Researcher: The target is an SsgA family sporulation/cell division regulator from Actinospica.

Target sequence: MSTMTECLTAHLIIDQEAGVDFTITASYDVTDPYAVRLDFPVLGPDGHLLNWVFGRALLDEGLSGPAGEGDVHVWPCGPDLVMLELCSETGSALMALPARQVRAFLFLSYAEVPPGYEGDYIEIDRLLHDLTDRA

Starting minibinder: GPTRKEIREARRLLLRMVQVARHFLGIGRYEDAFNQLLDGVVEALAKKFRFGTDPSDDILALLDEIKERLPEPKRERYAAIDIAAEVEKLLQ

Modelled complex:
Amino acid sequence: MSTMTECLTAHLIIDQEAGVDFTITASYDVTDPYAVRLDFPVLGPDGHLLNWVFGRALLDEGLSGPAGEGDVHVWPCGPDLVMLELCSETGSALMALPARQVRAFLFLSYAEVPPGYEGDYIEIDRLLHDLTDRA
Amino acid sequence: GPTRKEIREARRLLLRMVQVARHFLGIGRYEDAFNQLLDGVVEALAKKFRFGTDPSDDILALLDEIKERLPEPKRERYAAIDIAAEVEKLLQ
């Protein structure tokens, strides 16, 4: 099964007068149908690219109004941007993403697994389906 | 009624929106600054009766400052925004 990926152009807020633009890779995998994964162009402590995994529904809710729990918060910034805040034990990152790119990524993910149908793609259900098809 | 957690989260969100607006103001992205701060002001006013959140006079003054940095004709368009009407839309 291939993983669907798209590039998002992010603007990271450093402080009041400094920001950094960079590219995030957003991924959706049908074997984890409730989640999205963002890969950042920096190495984590294990030598792999730093990544975050969180709810697809949370990302989508954040396009229309403030959404979030725990370490991930998403809210609109006017019609063209969506804000993403990622919190960890060592700090937080606050960045702006183009709303159009986030919508396009979600649209492509919904072509893989429609909203509300994620339960049909859970690994245990696939295993049972595969076993009955082989019999 | 709203819980203490909901009130704290609403206030924290307003402060985040102010932080974002100040950043965009500081790097010269004035429309993005205005839009984020307006979203925060409208949200706070709409939730005043439910969550006890209210933008301070300093936040309202910041919105006016950013408005003056917008280029024409955007400045005229944004000066015409009726904040009370935007709040009423959210209350629907």
């Amino acid at each position: 099964m291939s993983t669907m990926t798209e590039c998002l152009t992010a603007h990271l807020i450093i402080d009041q007068e400094a920001g950094v633009d960079f590219t995030i890779t957003a991924s959706y995998d049908v074997t984890d149908p409730y989640a999205v994964r963002l890969d950042f162009p920096v190495l984590g402590p294990d030598g792999h690219l730093l990544n975050w995994v969180f709810g697809r529904a949370l990302l989508d809710e954040g396009l229309s109004g403030p959404a979030g729990e725990g370490d991930v918060h998403v809210w609109p910034c006017g019609p063209d941007l969506v804000m993403l805040e990622l919190c960890s034990e060592t700090g937080s990152a606050l960045m702006a993403l183009p709303a159009r790119q986030v919508r396009a990524f979600l649209f492509l993910s919904y072509a893989e697994v429609p909203p509300g149908y994620e339960g049909d793609y859970i690994e245990i259900d696939r295993l049972l389906h595969d076993l009955t098809d082989r019999a | 009624g709203p819980t203490r957690k909901e009130i704290r989260e609403a206030r924290r969100l307003l402060l985040r929106m102010v932080q974002v607006a100040r950043h965009f103001l500081g790097i010269g992205r004035y429309e993005d600054a205005f839009n984020q701060l307006l979203d925060g002001v409208v949200e706070a006013l709409a939730k005043k009766f439910r969550f006890g959140t209210d933008p301070s006079d300093d936040i309202l003054a910041l919105l006016d400052e950013i408005k003056e940095r917008l280029p024409e004709p955007k400045r005229e368009r944004y000066a015409a925004i009726d904040i009370a009407a935007e709040v009423e839309k959210l209350l629907q």

Modeller: All structures and binding outcomes here are computed, with no measured affinities behind them.

Researcher: What does Arg69→Gln do to the binder?

Modeller: Predicted affinity stays about level. Neither side chain makes a lasting contact with the target from this spot on helix 3, so the starting design remains our template, the best design so far.

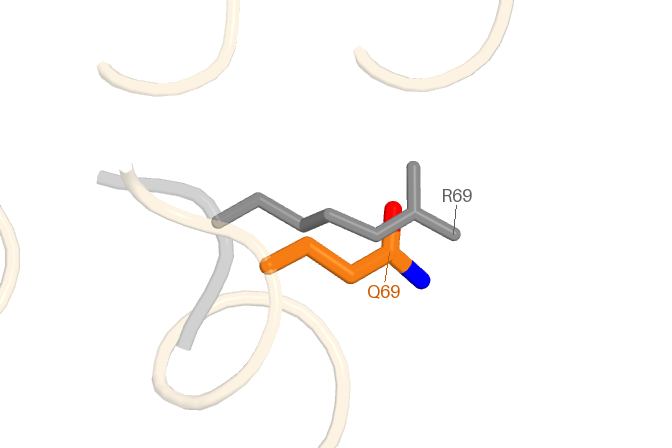
Arg69→Gln, with no target residue near enough to draw; close-ups show old side chains in gray, new ones in orange and target residues in blue. Each close-up shows one of several predicted models, with close polar atoms joined by dashes; only those that persist from model to model count as bonds in the text.

Researcher: And Gln36→Met, on helix 2?

Modeller: Predicted affinity decreases. Gln36 hydrogen-bonds to the target's Trp75 and Pro76 backbone while touching Cys77. Methionine lies against Trp75 and Cys77 but cannot replace the amide's bonds, which probably explains the drop. The binder's Phe24 also loses contact with target His11 and Cys77. We keep glutamine.

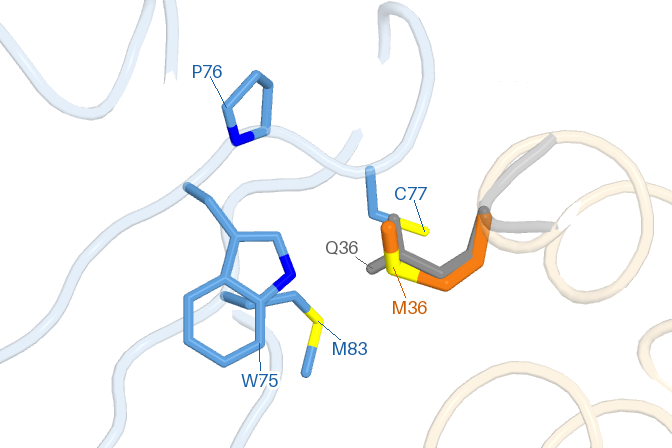
Gln36→Met beside target Trp75, Pro76, Cys77 and Met83.

Researcher: What about Arg22→Tyr + His23→Gln, on helix 1?

Modeller: The pair sharply decreases predicted affinity and leaves no reliable bound arrangement. In the template, Arg22 rests against target Gln16, while His23 touches target Ile13 and Ala18 and hydrogen-bonds to His11 and the Asp15 backbone. Losing that well-connected ring may matter, but the swaps cannot be judged separately. Both are dropped.

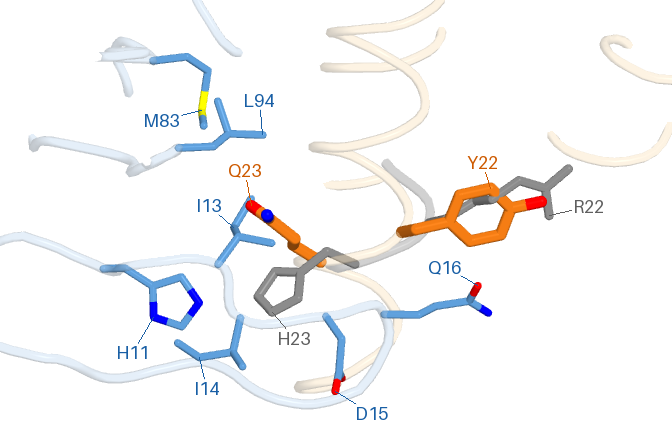
Arg22→Tyr + His23→Gln laid onto the template's pose, near target His11, Ile13, Asp15 and Gln16.

Researcher: How does Asn35→Leu fare?

Modeller: It increases predicted affinity and enters the template. Both side chains sit on helix 2 against Gly78, in a target loop. With the partner unchanged, the reason is uncertain: leucine may cover the glycine better, and it generally suits a helix more than asparagine does.

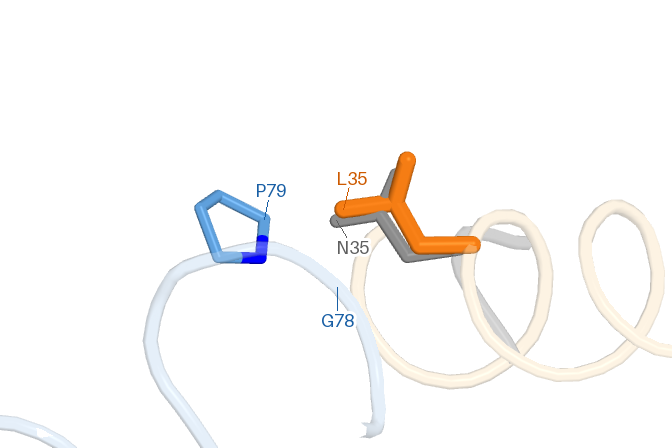
Asn35→Leu beside target Gly78 and Pro79.

Researcher: What happens with Ile27→Thr?

Modeller: There is no real change in predicted affinity. Threonine, smaller and more polar, meets target Glu17 as isoleucine does, so this helix 1 position seems not to need a fully hydrophobic side chain. The template keeps Ile27.

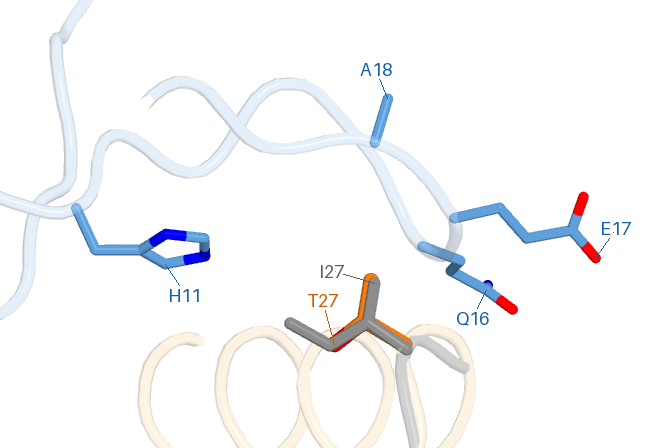
Ile27→Thr near target His11, Gln16, Glu17 and Ala18.

Researcher: And Arg16→Gln, also on helix 1?

Modeller: Predicted affinity decreases steeply, and the binder's placement becomes uncertain. Arg16 lies against the target's strand residues Trp75 and Glu85, forming a salt bridge with the latter. Glutamine is shorter and neutral, so the missing charge pair is a likely cause. Arginine stays.

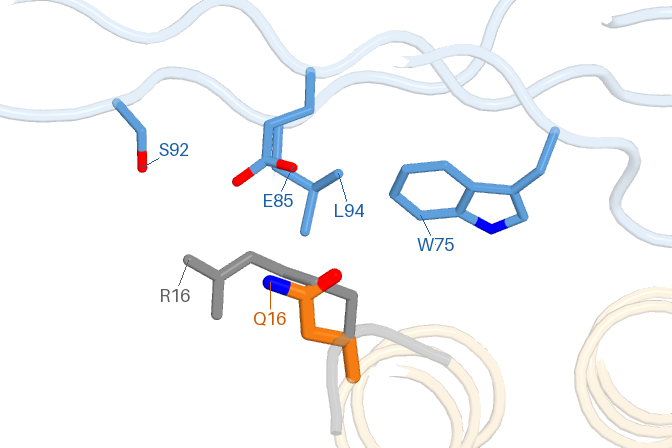
Arg16→Gln laid onto the template's pose, near target Trp75, Glu85, Ser92 and Leu94.

Researcher: What comes of Val20→Trp + Ile27→Asn?

Modeller: A large decrease in predicted affinity, so neither is kept. Val20, on helix 1, fits against a hydrophobic patch of target Ile13, Met83 and Leu94. Tryptophan reaches these plus His11, Met95 and Ala96, while Asn27 adds a hydrogen bond to the target's Glu17 backbone.

Nearby contacts shift too: binder His23 gains target Gln16 and binder Phe24 gains target Met83, but binder Asp32 leaves target Leu81. The bulky ring may be crowding a snug site, though this round does not isolate it. Extra contacts need not mean a better fit.

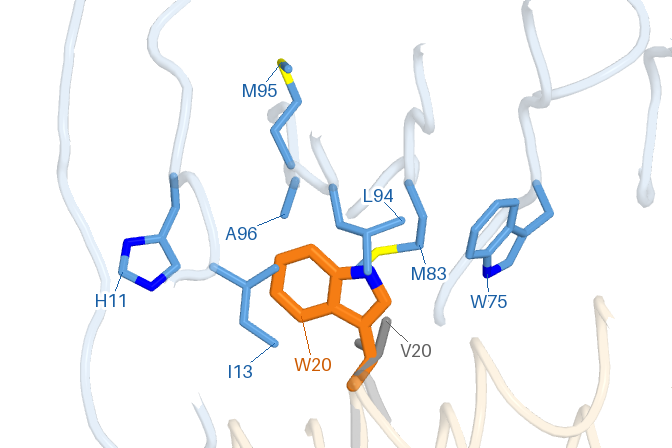
Val20→Trp among target His11, Ile13, Met83, Leu94, Met95 and Ala96.

Researcher: What does His23→Tyr do?

Modeller: Predicted affinity holds roughly steady. Tyrosine keeps the hydrogen bond to target His11 and the contacts with Ile13 and Ala18, reaches Gln16 and Glu17, and bonds to the backbone at Gly19 instead of Asp15. Meanwhile, binder Val20 loses target Ile13, and binder Arg22 loses target Gln16. Gains and losses seem to cancel, suggesting that either hydrogen-bonding ring serves. The template retains histidine.

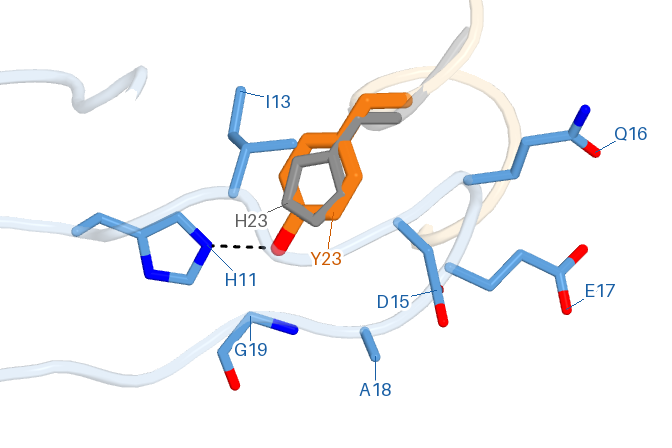
His23→Tyr beside target His11, Ile13 and the stretch from Asp15 to Gly19.

Researcher: How about Glu43→Trp + Gln92→Asn?

Modeller: Together they increase predicted affinity, and both join the template. Glu43, on helix 2, only grazes the target's loop residue Pro66, whereas tryptophan settles against it. Aromatic faces pair well with proline rings, making this a plausible source of the gain. Binder position 92, at the chain's end, has no lasting target contact either way, but its contribution cannot be excluded.

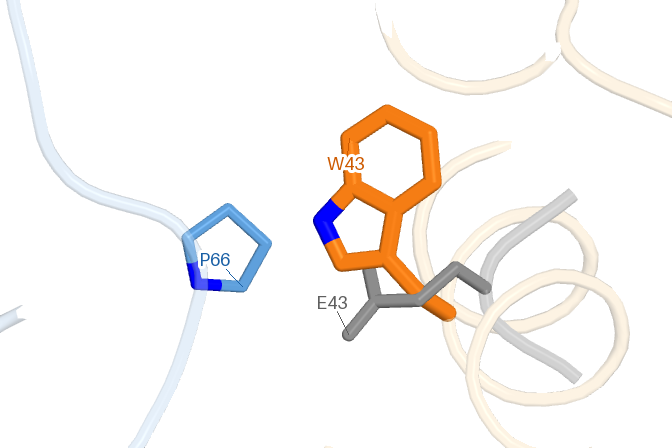
Glu43→Trp beside target Pro66.

Researcher: And Asp64→Glu + Lys67→Leu?

Modeller: These leave predicted affinity essentially where it is. Both sit on helix 3 and do not engage the target before or after. Neither is carried forward.

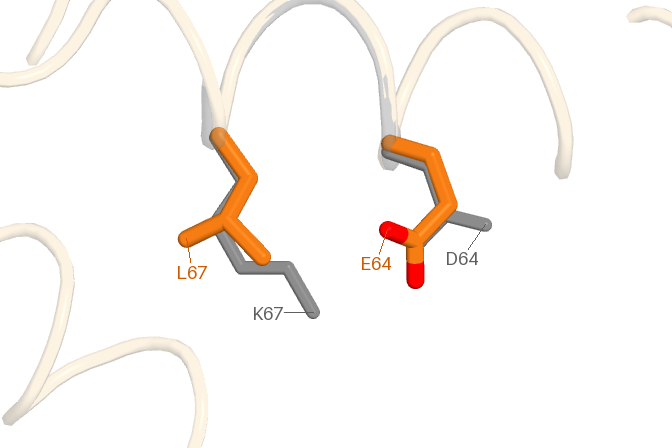
Asp64→Glu + Lys67→Leu, with no target residue near enough to draw.

Researcher: What about the charge reversal Glu76→Arg?

Modeller: Predicted affinity hardly moves. This helix 4 position has no stable target partner with either charge, and the template is unchanged.

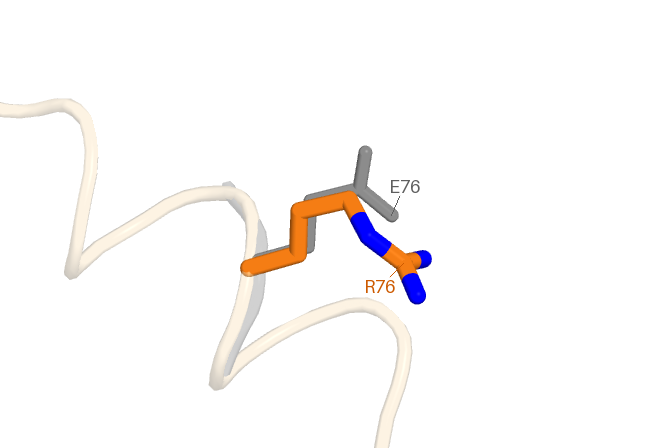
Glu76→Arg, with no target residue in drawing range.

Researcher: How does Trp43→Tyr + Ser56→Ala turn out?

Modeller: Predicted affinity decreases greatly, and we discard both. Tyrosine still meets target Pro66, and position 56, in a binder loop, stays clear of the target, so the contacts do not explain it. The smaller ring might cover proline less well, or serine might help shape its loop.

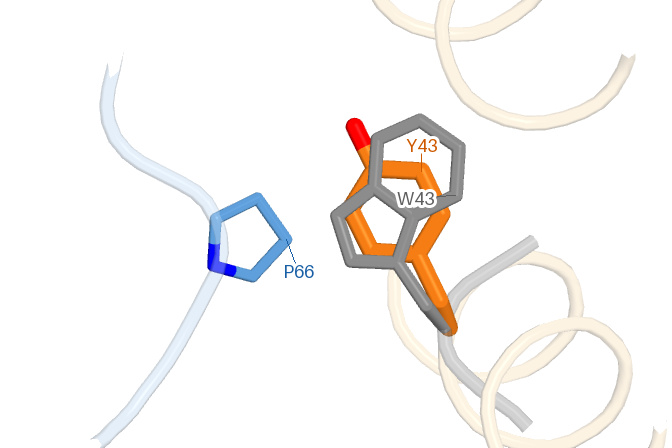
Trp43→Tyr beside target Pro66.

Researcher: And Glu88→Arg, on helix 5?

Modeller: The predicted affinity is much the same. Neither residue holds on to the target, which probably makes the charge here unimportant. Glu88 stays.

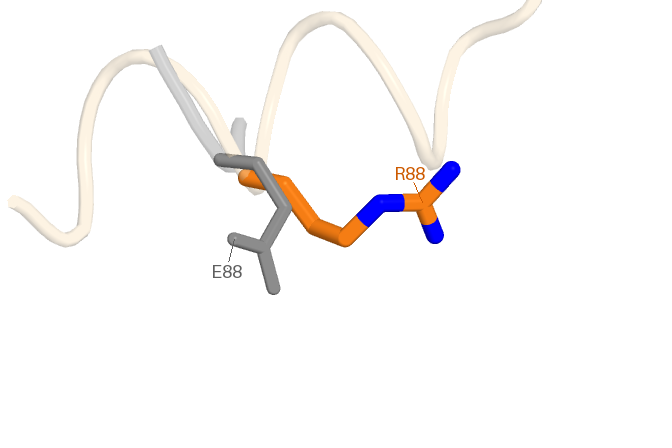
Glu88→Arg, with no target residue close enough to show.

Researcher: What does Arg16→Lys + Leu38→Asp give?

Modeller: A sharp decrease in predicted affinity, so the template stands. Lysine preserves the salt bridge to target Glu85 and the contact with Trp75. Position 38 has no steady target contact, yet its helix 2 neighbours suffer: Asp39 loses its hydrogen bond to the target's Gly78 backbone, and Trp43 leaves target Pro66. Replacing leucine with a charge may unsettle that helix, although the swaps are not separated here.

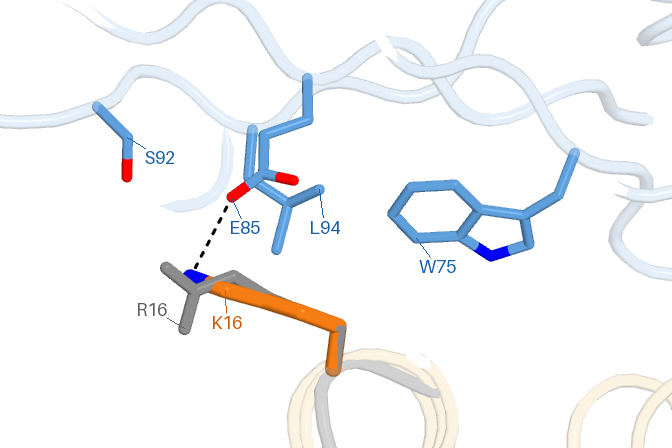
Arg16→Lys near target Trp75, Glu85, Ser92 and Leu94.

Researcher: What about Tyr78→His, on helix 4?

Modeller: This swap alone decreases predicted affinity substantially and is not kept. Neither ring has a steady target partner, so the interface offers no explanation. Tyrosine may support the binder's own fold.

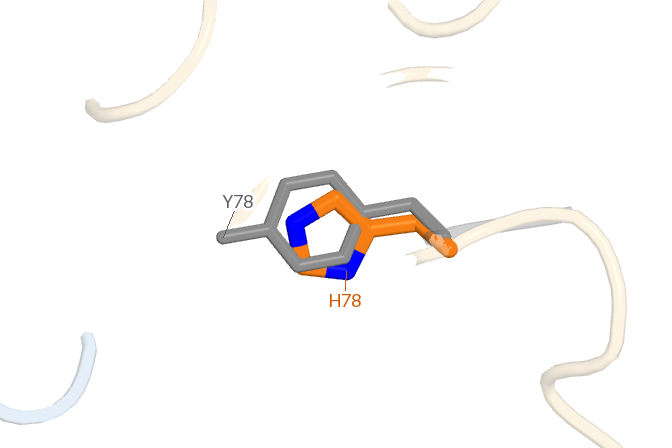
Tyr78→His, with no target residue near enough to draw.

Researcher: And Arg16→Lys + Tyr78→His?

Modeller: Predicted affinity decreases against the template, though less than with Tyr78→His alone. Lys16 again keeps the contacts with target Trp75 and Glu85, salt bridge included, and His78 stays off the interface. Lysine therefore adds no evident harm here, but the contacts do not show why the loss is milder. Neither swap is adopted.

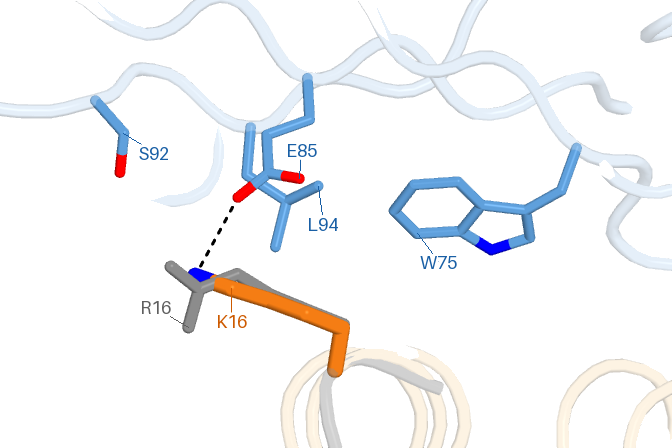
Arg16→Lys beside target Trp75, Glu85, Ser92 and Leu94.

Researcher: Which design is best overall?

Modeller: The one carrying Asn35→Leu + Glu43→Trp + Gln92→Asn. Its predicted affinity exceeds the starting design's, and its interface is modelled with confidence.

Final sequence: GPTRKEIREARRLLLRMVQVARHFLGIGRYEDAFLQLLDGVVWALAKKFRFGTDPSDDILALLDEIKERLPEPKRERYAAIDIAAEVEKLLN

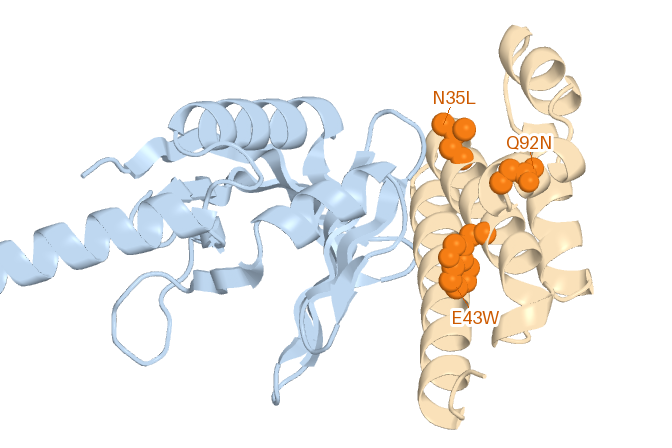
The final complex, with the target pale blue, the binder pale orange and side chains that differ from the start as orange spheres.

Researcher: So what does this target want from a binder?

Modeller: On binder helix 1, the predictions favor a positive charge at 16 for target Glu85, a compact hydrophobic residue at 20, and a hydrogen-bonding ring at 23. The binder's Leu13, Met17 and Phe24, never varied, add nonpolar contacts around target Trp75 and Cys77.

On helix 2, they favor glutamine at 36 for its hydrogen bonds, leucine at 35 against target Gly78, and probably tryptophan at 43 against target Pro66, with binder Asp39 bonding to the target's backbone.

They argue against neutralizing binder position 16, removing the amide at 36 or putting histidine at 78. On evidence from paired swaps only, they also discourage bulk at 20 and charge at 38. Even positions away from the interface need care.